The target is a YceI family protein from Phaeodactylibacter sp., or possibly one domain of it: MNTKNLFLATICILLTNLSAISQEGFTVKDFKMTVSGTSTLHDWESEATEVVATGNLELAGVQLTGIDKLKVTVPAKRIVSSKGRIMDNKTYDALKADKYPNITFVLNKASVKESKVQATGQLTIAGKSQTVSLSATSKVNSAGNITFSGSKAIKMTDYGMEPPTALMGTIKTGDDVTIKYELTLKPNGNISGTH

The starting binder is a nanobody (VHH) of 124 residues: QVQLVESGGGLVQAGGSLRLSCAASGRTGIIIISGWFRQAPGKEREFVAAIIWIDGSKYYADSVKGRFTISRDNAKNTVYLQMNSLKPEDTAVYYCAAESISEDTPHNKPKNYWGQGTQVTVSS

Folding the sequences together gives this model.
């Protein structure tokens, strides 16, 4: 056993004995993620029907104190518009979904103060990555599940996307897009939820 | 290839009505959006109305709202423009446009098509 493995094991034992601080994996209990914007004809909205997330939650008892190694993945073709399949095809073309099937956020750093989470990380859309800052509110429920809520405005052109157009460019989509998200995570080590 | 053919234009007195038709033929594929545009002499082509085929949503230029109605017949691949309460300023060549996906477009990329135009003349 190398020194790094022994050192990590020792730290975990000390933390559980003294302060109940732990790093725990999680499962995604629930999610809602919408993408909205404007166009010449009307405002539009699409919804992600699949969100995959992995990483570690740092907990002191039931209180969230940190987030580490977070990666959120949204399959591009799981973003579905209210206008059905035809609007979905325009979305998938703009996202270059055939070549880049996944939209990802990879956490660089998070800080947690009470119910507020400030995070930075790499957001990759249509094969182009941007460093973004996210602000979210966290809420811990009585079962120990943690819900993160927030929104982020982006520009399609910052990710090398062309806003969709129709009818020879006379119908145009606005460049600004708002992503609203709500993600509920169940820590894997939440013993109080088992029976 | 998609071919769009307009019909129903003509001369009408102010206050009258006309119904334009736009028949799509050839390898039409899946029509996404159809629309009507018009161009008066010495002016740029302007948007009149559009219909989204999958849900029937309709959109109109402000200058024609309440007077014009766009509709479609899926079985005939045909789009209509019912023009009521016509005014002399509605005088223009009216063009049908459609956006469709066909089997020969890579990765389902839409292509745009225009008709040849039909003249509408509204006399005072």
């Amino acid at each position: 056993m190398n020194t790094k493995n022994l050192f990590l094991a020792t730290i975990c034992i000390l933390l559980t004995n003294l302060s109940a601080i732990s790093q725990e994996g999680f499962t995604v209990k629930d999610f809602k993620m919408t993408v909205s914007g404007t166009s010449t004809l009307h405002d539009w909205e699409s919804e992600a029907t699949e969100v995959v997330a992995t990483g570690n939650l740092e907990l002191a008892g039931v209180q969230l104190t940190g987030i580490d190694k977070l990666k959120v993945t949204v399959p591009a073709k799981r973003i579905v518009s209210s206008k059905g399949r035809i609007m979905d095809n325009k979305t998938y073309d703009a996202l270059k979904a055939d070549k880049y099937p996944n939209i990802t956020f990879v956490l660089n750093k998070a800080s947690v103060k009470e119910s507020k989470v400030q995070a930075t990380g790499q957001l990759t859309i249509a094969g182009k990555s941007q460093t973004v800052s996210l602000s979210a509110t966290s809420k811990v429920n009585s079962a120990g599940n943690i819900t993160f809520s927030g929104s982020k405005a982006i520009k399609m052109t910052d990710y090398g996307m062309e806003p969709p157009t129709a009818l020879m460019g006379t119908i145009k989509t606005g460049d600004d897009v708002t992503i609203k998200y709500e993600l509920t995570l169940k820590p894997n080590g939440n013993i109080s939820g088992t029976h | 290839q998609v071919q769009l053919v307009e019909s129903g234009g003509g001369l009408v007195q102010a206050g009258g009505s006309l119904r334009l038709s736009c028949a799509a033929s050839g390898r039409t594929g899946i029509i996404i959006i159809s629309g009507w545009f018009r161009q008066a002499p010495g002016k740029e082509r302007e948007f009149v109305a559009a219909i989204i085929w999958i849900d029937g949503s309709k959109y109109y230029a402000d200058s024609v709202k309440g007077r014009f109605t766009i509709s479609r017949d899926n079985a005939k691949n045909t789009v209509y423009l019912q023009m009521n309460s016509l005014k002399p300023e509605d005088t223009a060549v009216y063009y049908c446009a459609a956006e469709s996906i066909s089997e020969d477009t890579p990765h389902n990329k839409p292509k745009n098509y225009w008709g040849q135009g039909t003249q509408v003349t509204v006399s005072s």

The site combines helical target residues (R85, I86, M87, N89, K90, Y92 and D93) with loop residues (T40 to H42, S82 to G84, A166 to M168, T170 and I171). Numbering runs sequentially along each chain and follows no antibody scheme. All structures and outcomes here are a model's predictions, not laboratory measurements. Each trial mutates the reference, the best binder so far, and is compared with it. The first reference is the starting nanobody, which has no well-defined placement on the target.

Trial 1 changes I to T at position 31 and I to F at 32 in CDR1, Y to G at 59 in CDR2, and E to N at 99 in CDR3. The modelled interaction gets weaker. Neither version is placed reliably, so contacts cannot explain the loss, and the reference stays.

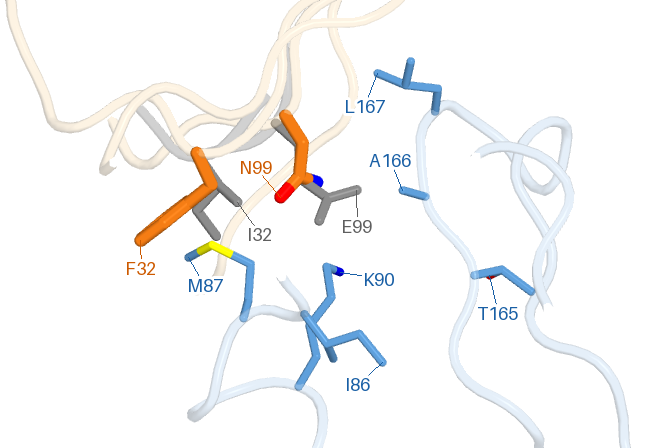
Binder mutations E to N at 99 and I to F at 32 are shown with target I86, M87, K90 and L167, old side chains in gray, new ones in orange and target residues in blue. In every panel, a dashed line is a polar contact in that particular model; the text counts only contacts that most of the models share.

Trial 2 changes N to Y at position 112 in CDR3, and the modelled interaction stays about the same. The binder's placement is as uncertain with the aromatic ring as with the small amide. The mutation is not kept.

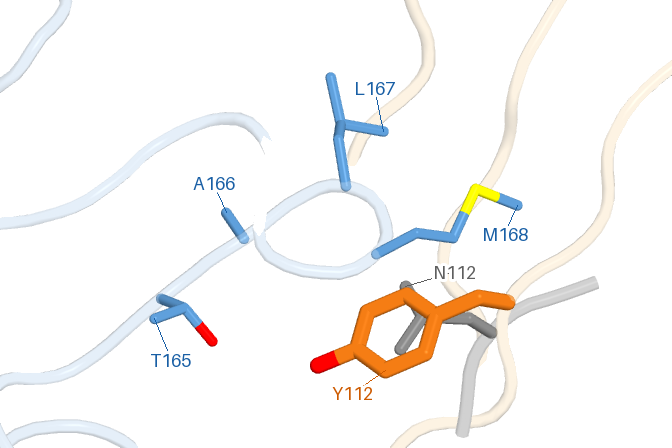
The binder's N to Y at 112 is shown with target residues T165 to M168.

Trial 3 changes I to D at position 52 in CDR2. The modelled interaction gets stronger, and a defined pose emerges in which the binder's D52 hydrogen-bonds to target H42. A carboxylate can accept a hydrogen bond from histidine, which isoleucine cannot do, and this directional contact plausibly helps locate the binder. The variant becomes the reference.

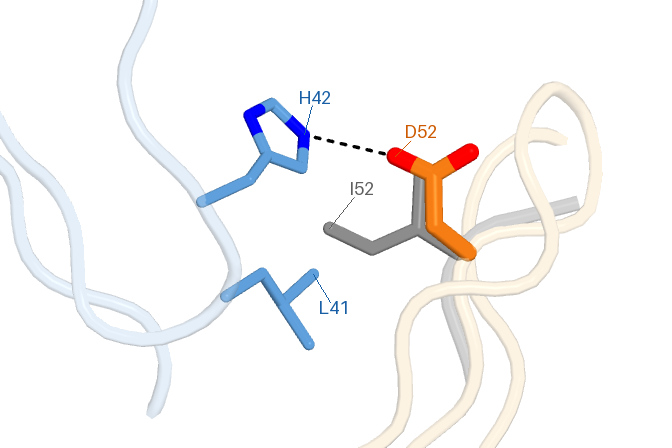
I to D at 52 is shown with target L41 and H42, the old binder laid onto the new pose.

Trial 4 changes S to K at position 57 in CDR2, along with E to S at 99 and Y to T at 113 in CDR3. The result is a much weaker modelled interaction with no dependable pose. In the reference, the binder's S57 rests against target L41 and H42, while its Y113 only grazes target M168. Binder E99 forms a salt bridge with target K90, lies against A166 and hydrogen-bonds to the backbone of L167. Serine lacks that charge and reach, making position 99 a likely cause, though the long lysine at 57 could also interfere. The reference is retained.

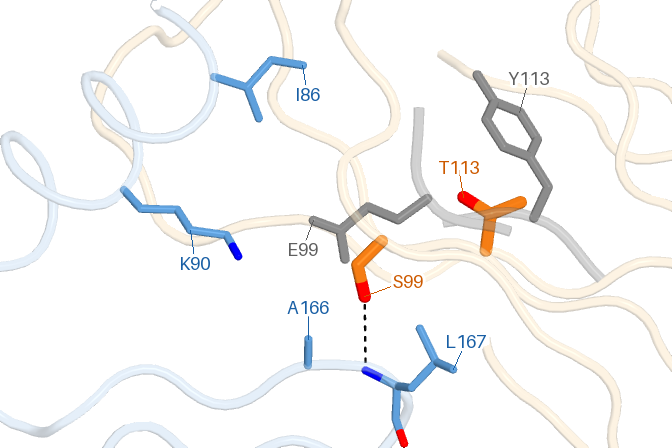
E to S at 99 and Y to T at 113 are shown with target I86, K90, A166 and L167.

Trial 5 changes N to Y at position 112, now with D52 present, and the modelled interaction weakens. The binder's N112 lies against target M168 and hydrogen-bonds to its backbone, whereas the tyrosine variant has no settled placement. The pose may depend on that bond in this background. The asparagine stays.

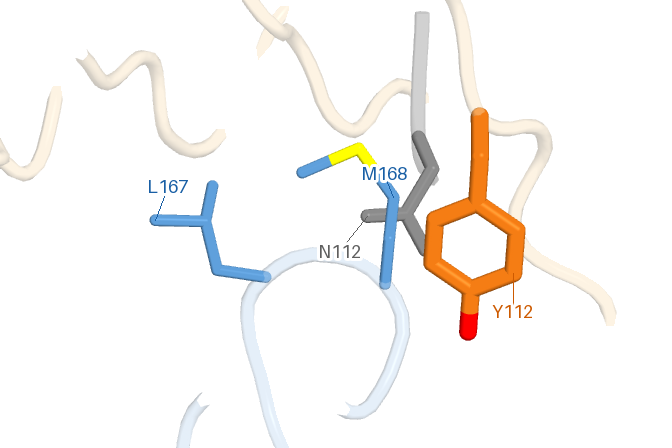
N to Y at 112 is shown with target L167 and M168.

Trial 6 changes K to A at position 58 in CDR2, and I to E at 101 and N to R at 108 in CDR3. Together they strengthen the modelled interaction. Binder position 58 skims target L41 before and after, while E101 sits more fully against target I86 than the isoleucine does. Position 108 gives up a backbone hydrogen bond to target N89 and brings a positive charge near target R85, normally an unfavorable pairing. An acid at 101 may suit this basic helix, but the contacts do not clearly account for the gain. All three mutations enter the reference.

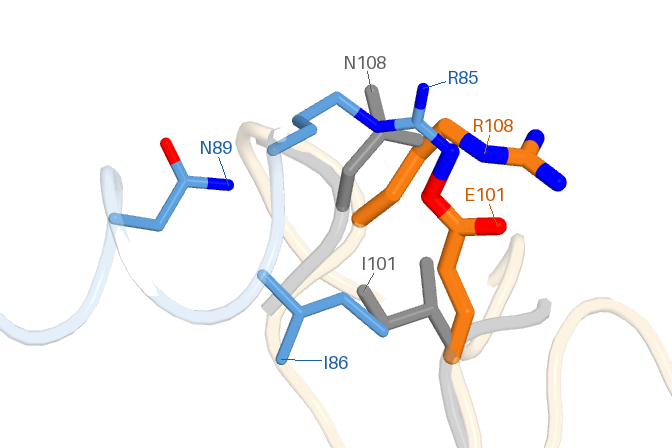
I to E at 101 and N to R at 108 are shown with target R85, I86 and N89.

Trial 7 changes S to D at position 34 in CDR1, I to Y at 54 and S to G at 57 in CDR2, and E to H at 99 in CDR3. The modelled interaction becomes far weaker, and the pose is no longer defined. In the reference, binder S34 and I54 lightly touch target L167 and K83 respectively, and S57 rests on target H42. Histidine cannot reproduce E99's salt bridge to target K90, and aspartate at 34 would put a charge beside a leucine. Either could contribute, and none of the four mutations is kept.

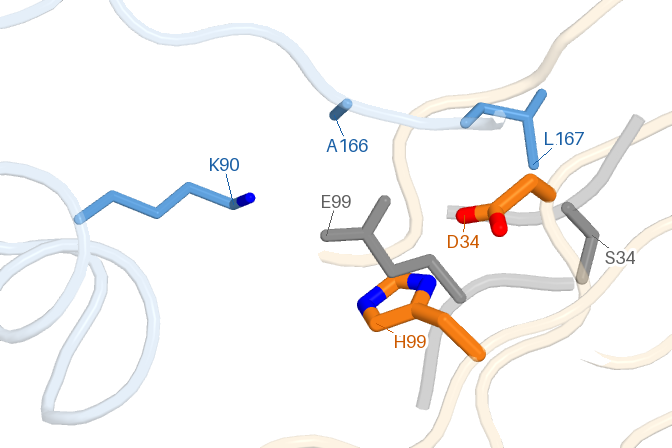
E to H at 99 and S to D at 34 are shown with target K90, A166 and L167, the variant laid onto the reference pose.

Trial 8 changes A to L at position 50 in CDR2, which sharply weakens the modelled interaction. The binder's A50 just reaches target L41, L167 and I171. Leucine matches these hydrophobic neighbors chemically, yet the variant finds no reliable pose. The likely explanation is lack of room, since light contact does not imply an empty cavity. Alanine remains.

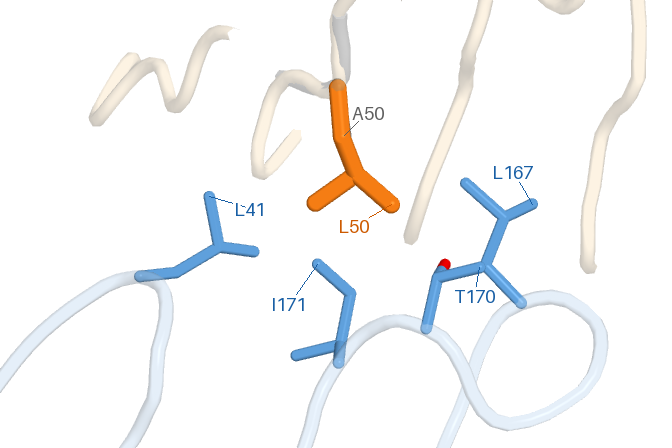
A to L at 50 is shown with target L41, L167, T170 and I171, the variant laid onto the reference pose.

Trial 9 changes I to W at position 33 and G to V at 35 in CDR1, A to Y at 50 in CDR2, and P to E at 110 in CDR3. The modelled interaction gets much weaker, and the binder shifts. Its W33 keeps the isoleucine's contacts with target L167 and I171 but trades L41 for I86. Binder V35 and W114 now press on target L167, and binder Y50 and F47 on target L41. Meanwhile, E110 loses the proline's packing on target I86 and only brushes N89 and K90.

The binder's D52 also loses its hydrogen bond to target H42, while F47 leaves target T170 and Y59 leaves target T40. Added bulk seems to displace the binder, and the new hydrophobic contacts do not compensate. The reference stands.

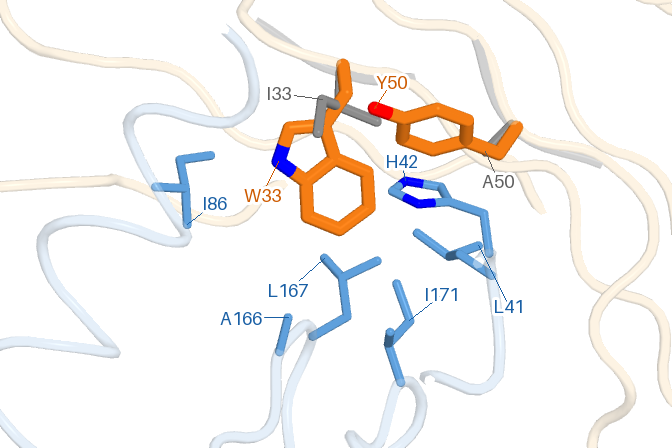
I to W at 33 and A to Y at 50 are shown with target L41, H42, I86, L167 and I171, the old binder laid onto the new pose.

Trial 10 changes S to V at position 34, E to H at 99 and N to W at 112. Here the modelled interaction is far weaker, with no clear placement. Binder S34 is only a marginal neighbor of target L167, but the other mutations remove E99's pairing with target K90 and the side chains that hydrogen-bond to the target backbone at L167 and M168. Losing these polar anchors together is a plausible cause. The variant is dropped.

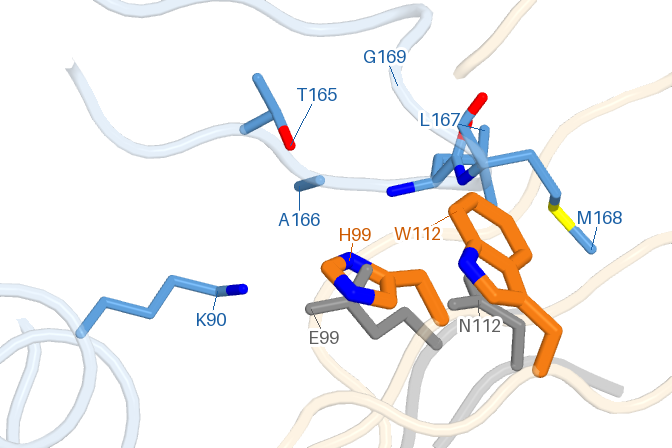
E to H at 99 and N to W at 112 are shown with target K90 and T165 to G169, the variant laid onto the reference pose.

Trial 11 changes I to F at position 32 in CDR1 and S to A at 100 in CDR3, and the modelled interaction grows stronger. Where the binder's I32 meets only target I86, F32 spreads across I86, K90 and A166. Neither residue at 100 makes a lasting target contact. The broader nonpolar face of the ring is the more visible explanation, although the mutations are not separated here. Both are carried forward.

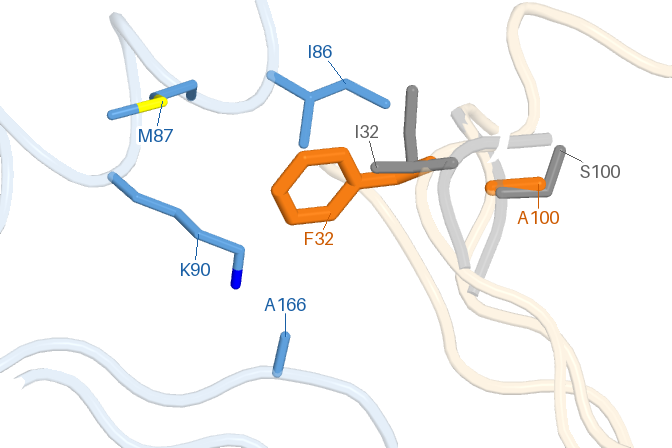
I to F at 32 and S to A at 100 are shown with target I86, M87, K90 and A166.

Trial 12 changes F to I at position 32 and G to S at 35, both in CDR1. A much weaker modelled interaction follows, and the placement becomes uncertain. The binder loses the ring that covers target I86, K90 and A166, and gains a side chain where G35 lies close to target L167. Since earlier references hold a pose with I32, crowding at 35 may contribute. The reference is unchanged.

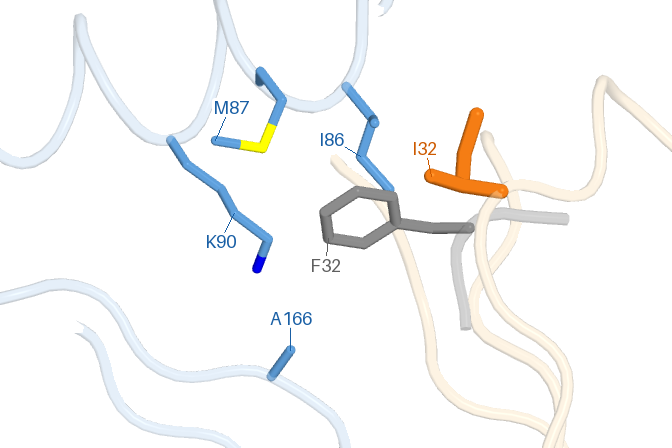
F to I at 32 is shown with target I86, M87, K90 and A166.

Trial 13 changes T to P at position 105, P to S at 106, H to V at 107 and N to Y at 112, all in CDR3. The modelled interaction gets stronger. Binder P105 newly brushes target R85, V107 does likewise in place of the histidine's light touch on N89, and position 106 still has no steady partner. Binder Y112 lies on target M168 without the asparagine's backbone hydrogen bond.

Elsewhere, binder E101 gains a hydrogen bond to the backbone of target R85, S102 bonds to R85 through its own backbone, and D52 settles against target L41. Binder I30 leaves target I86, and F32 leaves K90 and A166. Moving the proline may reshape CDR3 to meet the helix. The same tyrosine is neutral in trial 2 and unfavorable in trial 5, so its effect appears to depend on context. All four mutations join the reference.

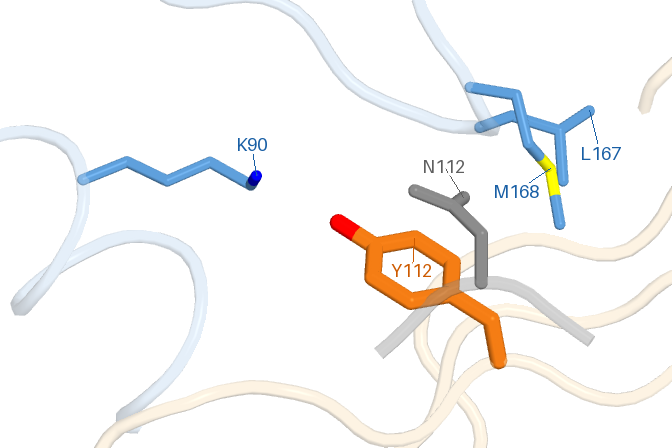
N to Y at 112 is shown with target K90, L167 and M168.

Trial 14 changes F to V at position 32, giving a weaker modelled interaction. The binder's F32 now covers target I86 and M87, but valine reaches only I86, and binder P110 loses its own contact with I86. New packing by binder F37 on target M168 and T170, and by Y112 on target L167, does not make up the difference. This single mutation suggests that the ring's reach along the helix matters. Phenylalanine is kept.

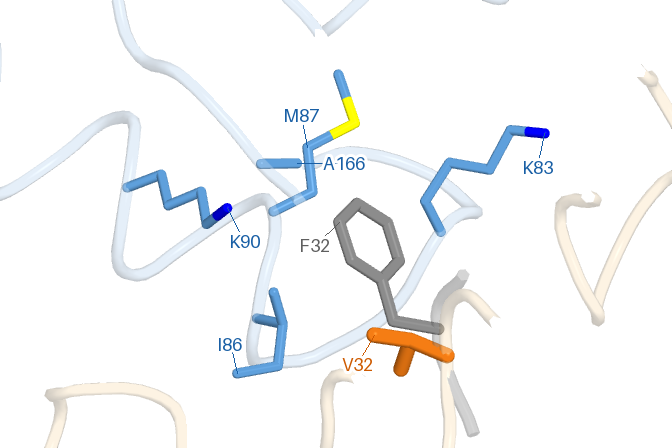
F to V at 32 is shown with target K83, I86, M87, K90 and A166.

Trial 15 changes S to D at position 102 in CDR3, leaving the modelled interaction essentially unchanged. Both binder residues hydrogen-bond to target R85 through their backbone, which probably explains why the side chain matters little. The added acid forms no salt bridge with the arginine, and serine stays.

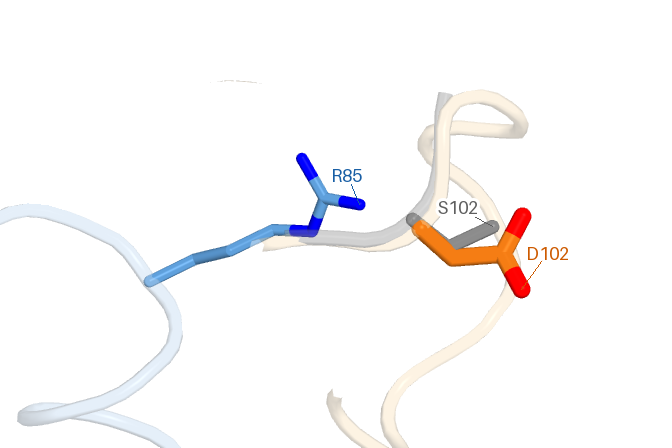
S to D at 102 is shown with target R85.

Trial 16 changes A to G at position 100 in CDR3, and the modelled interaction gets weaker. Either binder residue only grazes target I86. Binder Y59 loses its packing on target L41, while F37 gains contact with target M168, and E99 and Y112 with target L167. Glycine may loosen the loop between E99 and E101, though the local contacts do not explain the loss. The mutation is not kept.

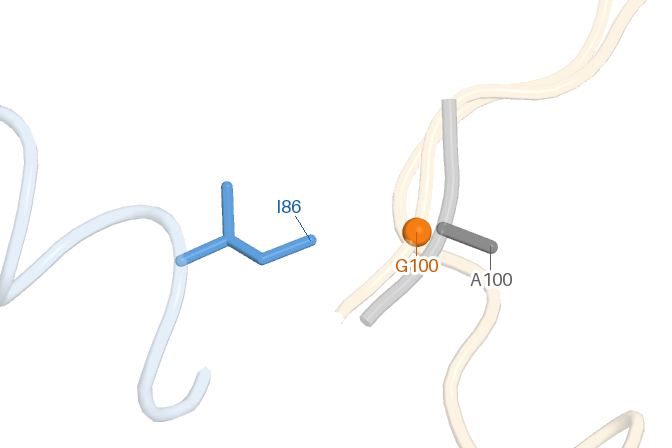
A to G at 100 is shown with target I86.

The best design overall comes from trial 13, with a confidently predicted interface and a modelled interaction far stronger than at the start: QVQLVESGGGLVQAGGSLRLSCAASGRTGIIFISGWFRQAPGKEREFVAAIDWIDGSAYYADSVKGRFTISRDNAKNTVYLQMNSLKPEDTAVYYCAAEAESEDPSVRKPKYYWGQGTQVTVSS

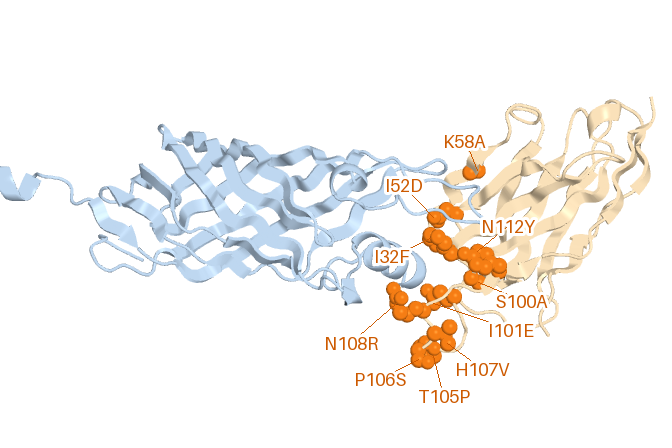
The whole final complex is shown with the target in pale blue, the binder in pale orange and the side chains that differ from the start as orange spheres.

Against this target, the predictions favor acidic binder residues facing the basic side chains. Binder D52 hydrogen-bonds to target H42 and, like D55, forms a salt bridge with target K83. Binder E101 pairs with target R85, and E99 pairs with K90 while bonding to the backbone of L167. Every variant lacking E99 has a weaker modelled interaction, although each carries other mutations too. The charges are reversed at target D93, which meets binder R108.

The predictions also favor hydrophobic packing of the right size. An aromatic ring at binder position 32 covers target I86 and M87, with P110 also on I86. Binder I33 spans target L41 and L167, and Y59 rests on target T40 and L41. Binder Y112 packs on target M168, a choice favored only alongside the other CDR3 mutations. The nanobody's framework contributes as well, with F37 on target L167, F47 on T170 and W114 on M168.

The predictions argue against added bulk at binder position 50, a small side chain in place of F32, and glycine at 100. More tentatively, they discourage enlarging positions 33 and 35 or removing the acid at 99. Extra contacts are not favored when they cost the binder its polar anchors on the target.